# Side-chain swaps in a nanobody against NapD

The target was the chaperone NapD from Oceanospirillales: MSKCTQQPIDICGLVILSKPDLMPQVKQQLTSIPGLVIHACDESGRMAVTIEDTSITNKNHLPTPVVDNIDNIWSIRGVVDVSLAYSHCE

The starting nanobody, numbered sequentially rather than by an antibody scheme, was: EVQLQASGGGFVQPGGSLRLSCAASGADLDYGSFGWFRQAPGKEREFVSAINLGNRERHYYADSVKGRFTISRDNSKNTVYLQMNSLRAEDTATYYCAWGSILLRGGNYQYWGQGTQVTVSS

The predicted pose of the binder on its target:
């Protein structure tokens, strides 16, 4: 029997491909995205990130759904591709 | 560095139409997000619509305007438009355009234009 844990966390793992010359700027702008954590980068411009859904916990702010924040990655200068790597249930 | 000029406001009868323009300068407008916000007297500024640029363009609308307003852009003129149809008295407000690196429905965009007044006649 397979089921998610009782913890209500929506976390998506993504691989972001950036132009290598623009990767520092892309990393800086990624830090402005709520719930995004950069776990690894390489010299080819790939970054492994996770995005946590913060709309459940941010009662005093307007909601920022995970889908908005994935779209926001695509809007960053230097981002070439965004791919879903996997999802986790805790 | 980024400068935004909103225009196209005016008086219109209920049920009428207006097209707002947001002309931008001083930035590469192939990325980031343009937002339209409005503020009526005595009310907080509220989200109206946004367009995310970049490799995957996306359009966003507040529920109160969905189906009546359409956001679009013309890259050759560095301009974003808000076509407003079926206008109602509650659409009366000062409309602001904004640009930033990401979509923020709460309105924490980095750059803002001057407002343009839209008045739907009573």

All structures and outcomes here came from computational prediction of the binding interface, and none was measured.

## Arg56→Gly

Swapping Arg56→Gly in the nanobody's CDR2 was predicted to be harmful. The arginine had lain against the target's Trp74, and the mutant could not be placed reliably. Glycine offers no side chain to cover an indole ring, which may explain the loss. The starting design remained the parent.

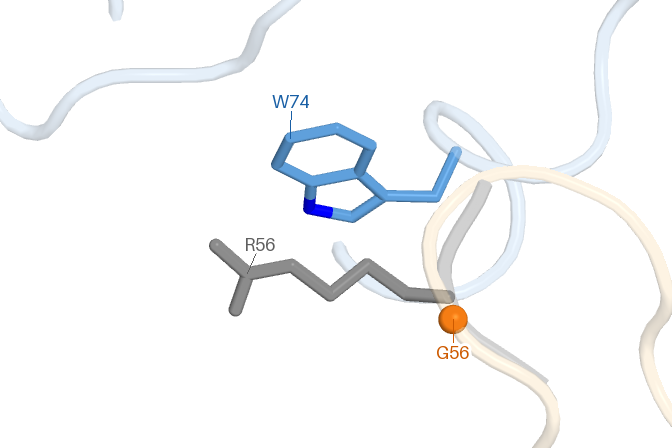
Arg56→Gly near the target's Trp74, overlaid on the parent's pose, with the old side chain in gray, the new in orange and target residues in blue. Here and below, any dashes link polar atoms that lie close in one sampled model; some don't hold up in repeat predictions, and the text doesn't count them.

## Tyr31→Asp and Ile102→Gln

The mutant combining Tyr31→Asp in CDR1 with Ile102→Gln in CDR3 ranked lower than the parent. Tyr31 had rested on the target's Arg77, and Ile102 on its Ile33 and Asn72. With polar side chains replacing both, the pose became uncertain. Lost nonpolar contact was a plausible cause, though either swap could have been responsible.

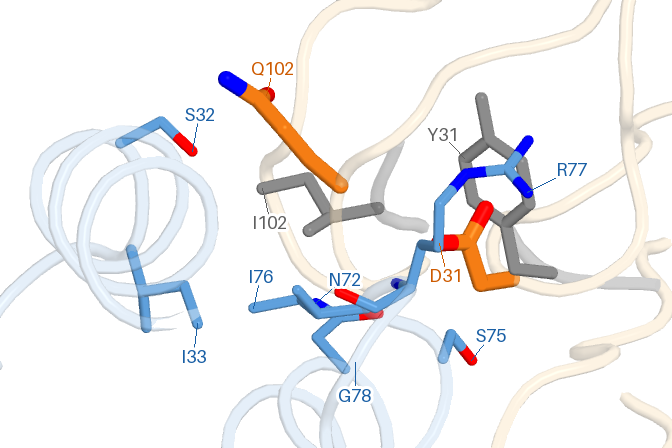
Ile102→Gln and Tyr31→Asp overlaid on the parent's pose, with target residues including Ile33, Asn72 and Arg77.

## Asn55→Lys and Ser101→Leu

Together, Asn55→Lys in CDR2 and Ser101→Leu in CDR3 were predicted to be helpful. Asn55 had contacted the target's Trp74 and hydrogen-bonded to the backbone of Val79. The longer lysine kept Trp74, reached Val80 and bonded to that residue's backbone instead.

Ser101 had only grazed the target's Gln29 and Ser75, whereas leucine settled against Gln29 and made a backbone hydrogen bond to Ser75. Both sites gained contact, so neither could take sole credit. This mutant became the parent.

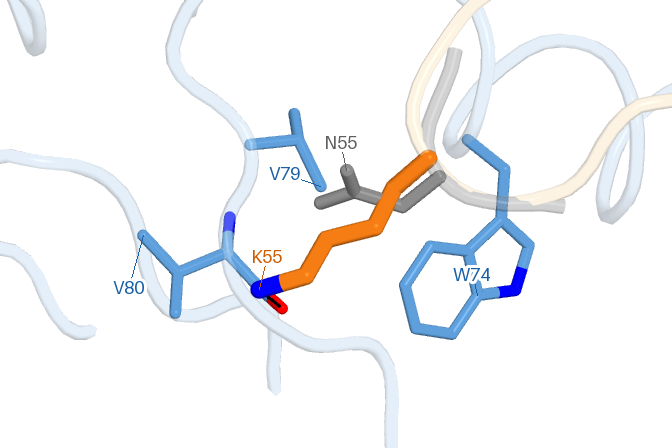
Asn55→Lys with the target's Trp74, Val79 and Val80.

## Tyr31→Phe and Arg56→Lys

Two conservative swaps, Tyr31→Phe and Arg56→Lys, gave a mutant that ranked lower. In the parent, Tyr31 lay against the target's Ser75 and Arg77, and Arg56 against Trp74. The mutant had no dependable pose. Keeping a ring and a positive charge was apparently not enough, and the tyrosine hydroxyl, the flat guanidinium of arginine, or both may have mattered.

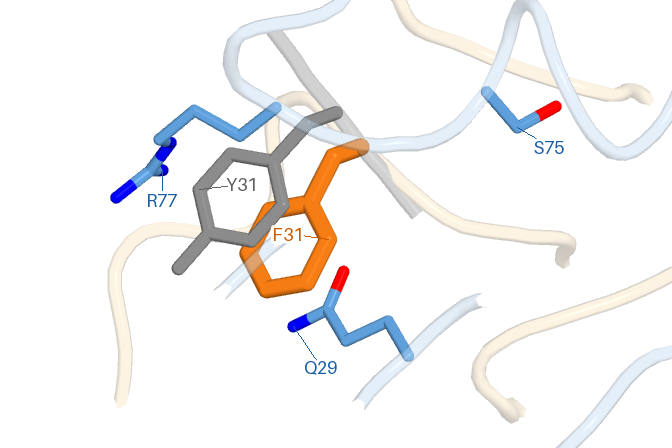
Tyr31→Phe with the target's Gln29, Ser75 and Arg77.

## Leu104→Phe

In CDR3, Leu104→Phe was predicted to be harmful. The leucine had made no consistent contact with the target, yet replacing it left the binding mode unresolved. The contacts did not explain this result.

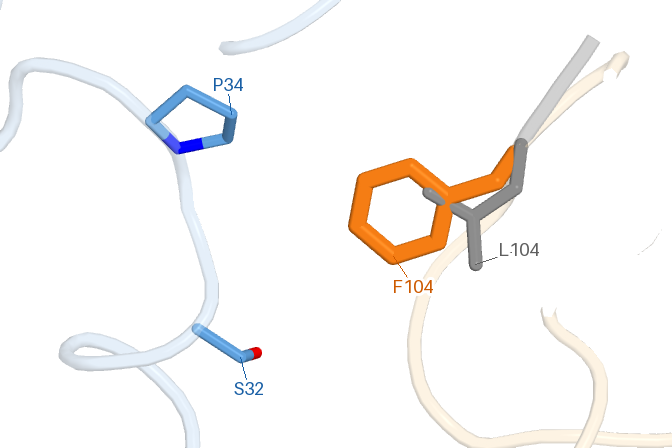
Leu104→Phe with the target's Ser32 and Pro34.

## Gly32→Asp

The CDR1 mutant Gly32→Asp ranked far below the parent. The glycine's backbone had been hydrogen-bonded to the backbone of the target's Ser75, and no reliable complex emerged with aspartate. Such a bond draws two main chains close together, probably leaving little room for a side chain.

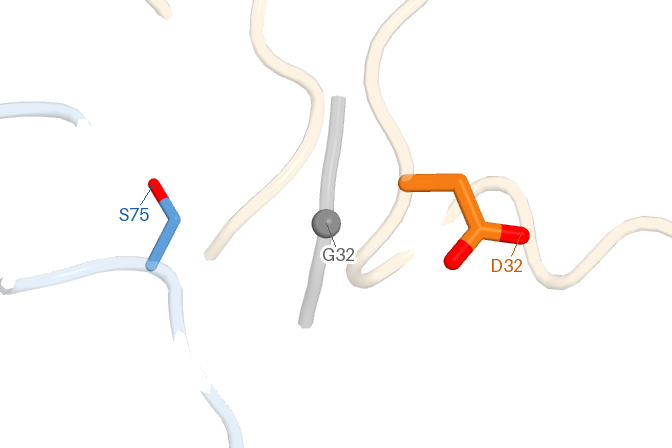
Gly32→Asp with the target's Ser75.

## Tyr31→Trp and Arg105→His

Pairing Tyr31→Trp with Arg105→His in CDR3 was predicted to be very harmful. Besides Tyr31's contacts with the target's Ser75 and Arg77, the parent had a salt bridge from Arg105 to the target's Asp68. The mutant's position was uncertain. Histidine is shorter than arginine and mostly uncharged at neutral pH, making it a poor substitute in that bridge, but the bulkier tryptophan could also have contributed.

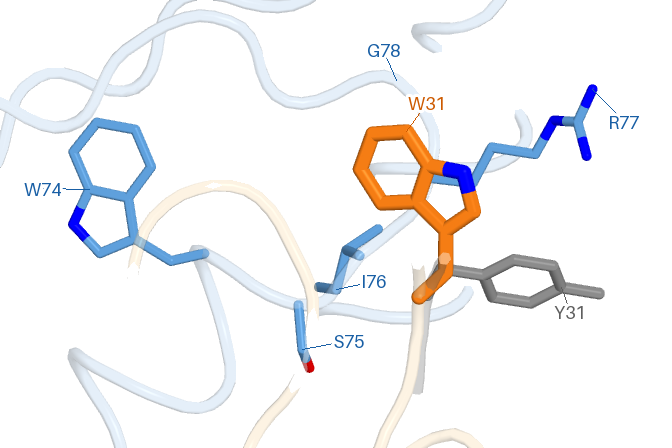
Tyr31→Trp with the target's Trp74 through Gly78.

## Arg56→Trp

With Arg56→Trp, the nanobody ranked lower. An aromatic ring could in principle have stacked on the target's Trp74 in place of arginine, but no trustworthy pose appeared. Glycine, lysine and tryptophan had now each featured in a poorer mutant, suggesting that arginine's combination of reach, charge and a flat tip suited this tryptophan.

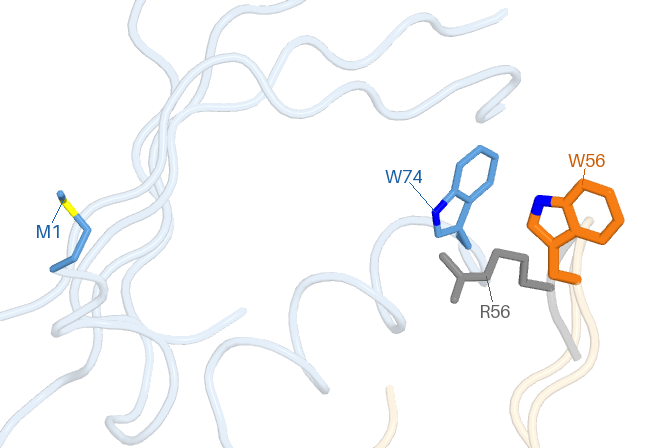
Arg56→Trp with the target's Met1 and Trp74.

## Gly32→Tyr

A large drop in rank followed Gly32→Tyr. The parent's backbone bond to the target's Ser75 gave way to an ill-defined complex. Since a neutral ring fared as poorly as aspartate, crowding seemed a likelier explanation than charge.

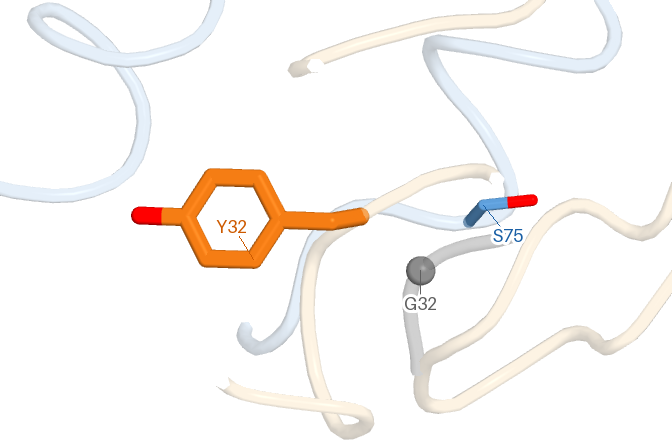
Gly32→Tyr with the target's Ser75.

## Leu53→Thr and Leu101→Ser

The combination of Leu53→Thr in CDR2 and Leu101→Ser was predicted to be harmless, ranking about level with the parent. Threonine, like leucine, only brushed the target's Trp74 and Ser75. Serine gave up the contact with the target's Gln29 but kept the backbone hydrogen bond to Ser75.

This hinted that Lys55 had supplied more of the earlier gain than Leu101, although the accompanying threonine prevented a clean comparison. The parent kept both leucines.

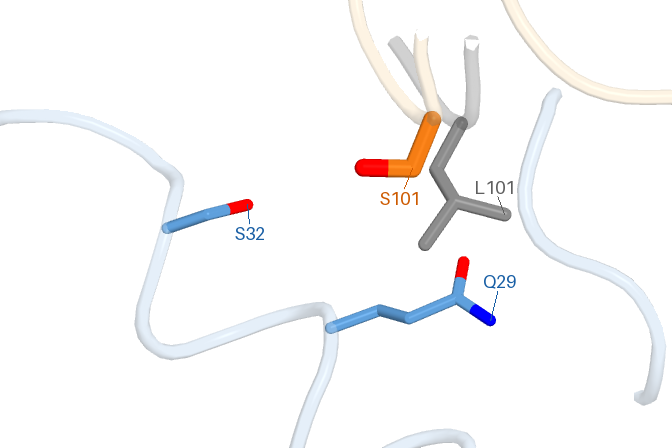
Leu101→Ser with the target's Gln29 and Ser32.

## Leu53→Phe and Arg105→Lys

The mutant carrying Leu53→Phe and Arg105→Lys ranked much lower. Leu53 had sat at the fringe of the target's Trp74 and Ser75, while Arg105 had paired with Asp68, and the mutant could not be positioned with any certainty. Lysine retains the charge but cannot reproduce arginine's two-pronged hydrogen bonding to a carboxylate. Alternatively, phenylalanine may have been too large for position 53.

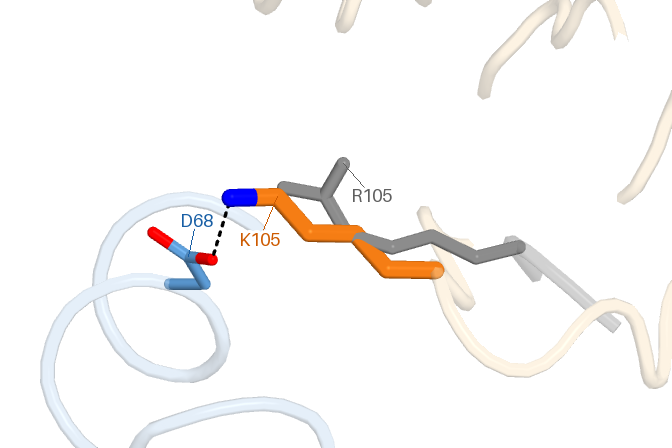
Arg105→Lys with the target's Asp68.

## Leu53→Asn and Arg58→Met

Making Leu53→Asn and Arg58→Met together in CDR2 was predicted to be strongly harmful. Arg58 had both leaned on the target's Asp71 and formed a salt bridge with it, and the mutant lacked a credible pose. Uncharged methionine cannot make that bridge. This seemed the likelier cause, since Leu53 made little contact and had tolerated a polar replacement, but the swaps were not separated.

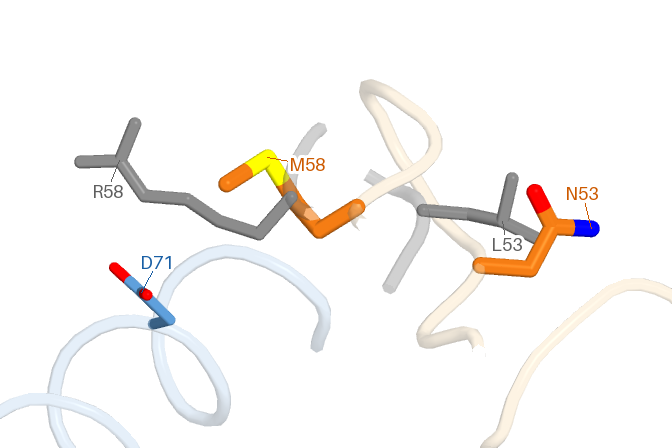
Arg58→Met and Leu53→Asn with the target's Asp71.

## Gly32→Ser

The Gly32→Ser mutant ranked far lower. Even this small side chain left the complex unresolved, where glycine had bonded to the backbone of the target's Ser75. With charged, aromatic and small polar replacements all unfavorable, this pose appeared to need either the space glycine leaves or the backbone angles it allows.

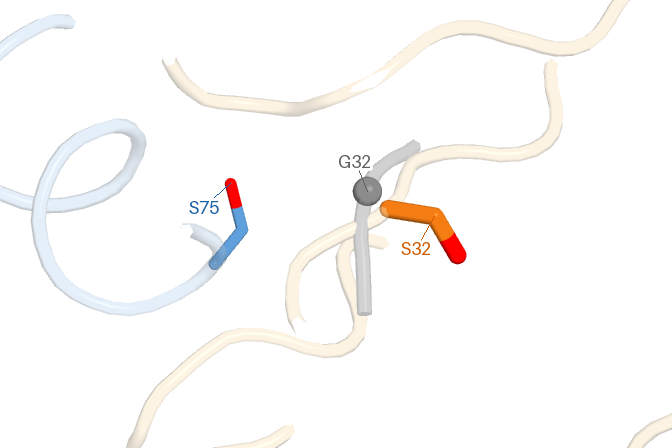
Gly32→Ser overlaid on the parent's pose, with the target's Ser75.

## Asn52→Leu

In CDR2, Asn52→Leu was predicted to be helpful. Asparagine had hydrogen-bonded to the target's Asn72, whereas leucine nestled against Asp71 and Ser75 on the same helical stretch.

The nanobody also shifted, and CDR1 lost several interactions with the target: Asp28's salt bridge to Arg77, Tyr31's contact with Arg77 and Gly32's backbone bond to Ser75. The new seating apparently outweighed these losses, a reminder that one swap can reorganize an interface. This mutant became the parent.

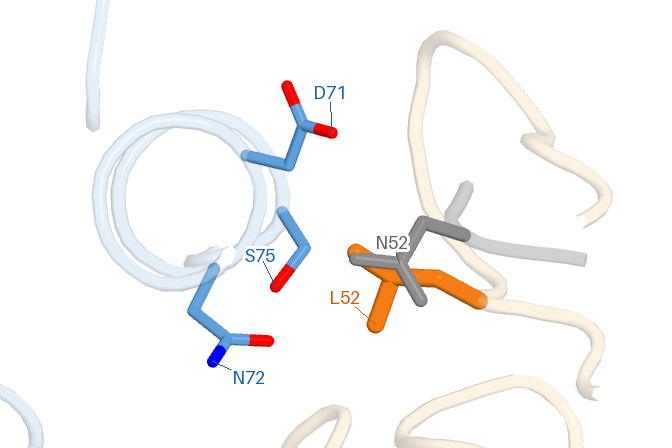
Asn52→Leu with the target's Asp71, Asn72 and Ser75.

## Leu103→Phe

The CDR3 swap Leu103→Phe ranked below the new parent. Both side chains rested on the target's Asp68, and the backbone hydrogen bond to Asn72 persisted. Elsewhere, Tyr31 gained contact with the target's Arg77, and Lys55 and Arg56 with Trp74. These added contacts offered no explanation for the drop, and leucine stayed.

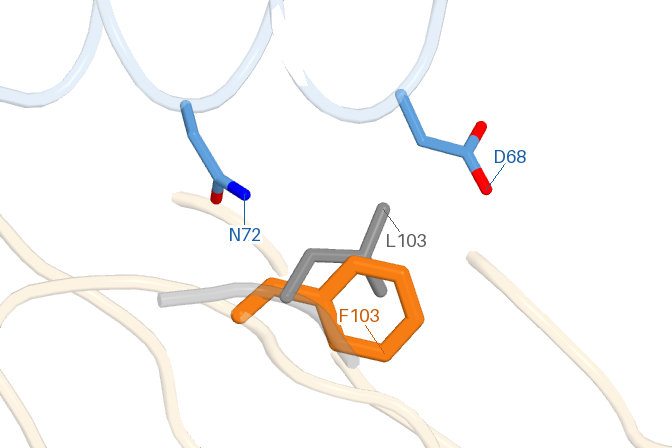
Leu103→Phe with the target's Asp68 and Asn72.

## Asn108→Arg

Farther along CDR3, Asn108→Arg was predicted to be harmful. Asparagine had just skimmed the target's Leu62, and arginine lay against His61 instead. It gained no salt bridge, so its charge may have gone uncompensated, although the contacts alone did not settle the cause.

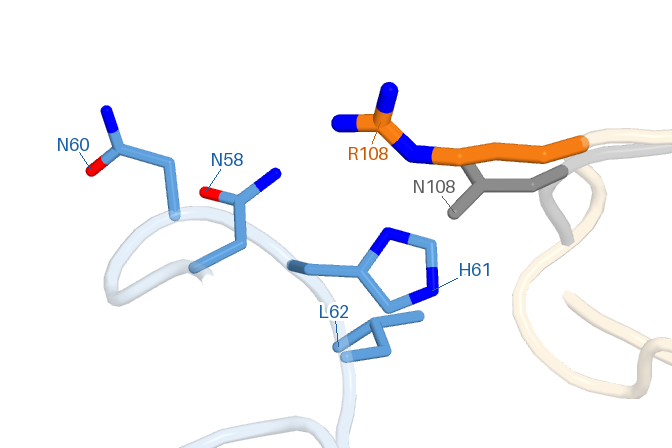
Asn108→Arg with the target's Asn58, Asn60, His61 and Leu62.

## Ile102→Phe and Leu104→Phe

The double mutant with Ile102→Phe and Leu104→Phe ranked higher. Phe102 kept isoleucine's contacts with the target's Ile33 and Asn72 and extended to Gln29 and Ile76, spanning two helical stretches and the nonpolar loop residues beside them. Position 104, which by now touched the target's Pro34, kept that contact as phenylalanine.

The broader coverage by Phe102 was a plausible source of the gain, but that swap was never tested alone. Leu104→Phe had been unfavorable by itself before the pose shifted, so its contribution here remained uncertain. Both swaps passed into the parent.

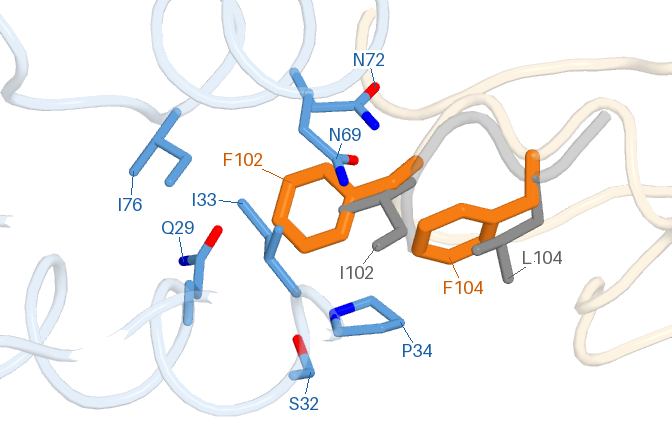
Ile102→Phe and Leu104→Phe with target residues including Gln29, Ile33, Pro34, Asn72 and Ile76.

## Leu103→Phe again

In this parent, Leu103→Phe was predicted to be helpful. As before, the residue kept its contact with the target's Asp68 and its backbone bond to Asn72. This time, however, Arg105 gained contact with the target's Pro65, and Asn108 with Leu62.

The same swap had ranked lower when its neighbors were Ile102 and Leu104. Between two phenylalanines, the ring may have helped seat the rest of CDR3 against the target's loop. The swap was kept.

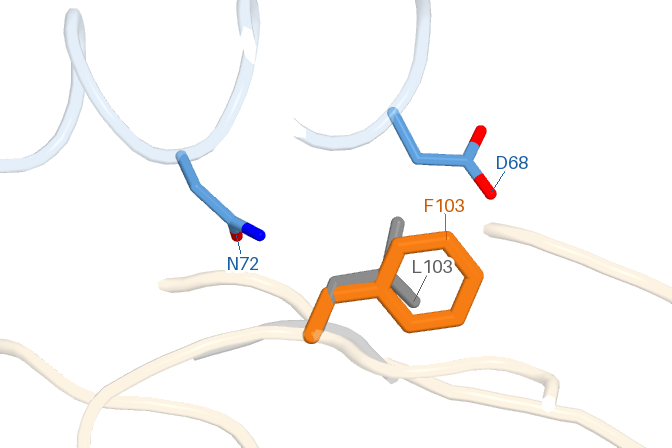
Leu103→Phe with the target's Asp68 and Asn72.

## What the predictions favored against NapD

The best design carried Asn52→Leu, Asn55→Lys, Ser101→Leu, Ile102→Phe, Leu103→Phe and Leu104→Phe. It ranked far above the start, with a confidently modelled interface.

Its sequence was: EVQLQASGGGFVQPGGSLRLSCAASGADLDYGSFGWFRQAPGKEREFVSAILLGKRERHYYADSVKGRFTISRDNSKNTVYLQMNSLRAEDTATYYCAWGLFFFRGGNYQYWGQGTQVTVSS

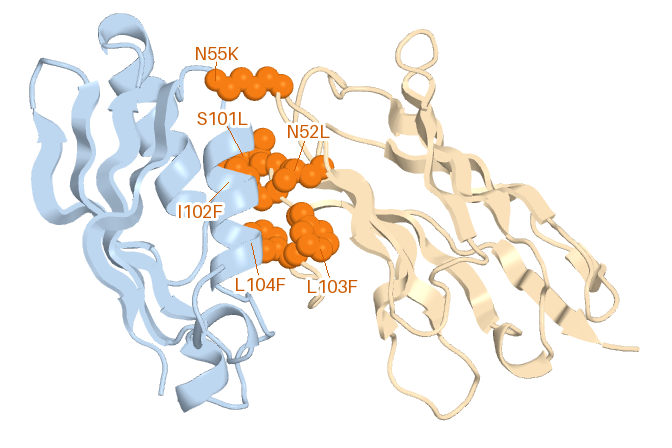
The final complex, with the target in pale blue, the nanobody in pale orange and side chains that differ from the start as orange spheres.

The predictions favored a nanobody that gripped the target's helical stretch from Asp68 to Ser75 with CDR2 and CDR3. Arginine was preferred at nanobody positions 105 and 58, forming salt bridges to the target's Asp68 and Asp71, with framework Tyr60 adding a hydrogen bond to Asp71. Arg56 covered the target's Trp74, nonpolar Leu52 fitted against Asp71 and Ser75, and Lys55 reached the backbone of Val79 in the final model.

In CDR3, the predictions favored a run of aromatic rings. Phe102 covered the target's Gln29, Ser32, Ile33, Asn72 and Ile76, while Phe104 met Pro34 and Thr64. Phe103 lay on the target's Asp68 and bonded through its backbone to Asn72. These rings depended on context, since phenylalanine at 103 or 104 ranked lower when introduced alone into earlier parents.

The predictions argued against replacing Arg56, Arg58 or Arg105, though the evidence for the last two came only from paired swaps, and against arginine at nanobody position 108. Before the pose shifted, every replacement tried for Gly32 was strongly disfavored, and every paired swap involving Tyr31 ranked lower. Neither position was retested afterward.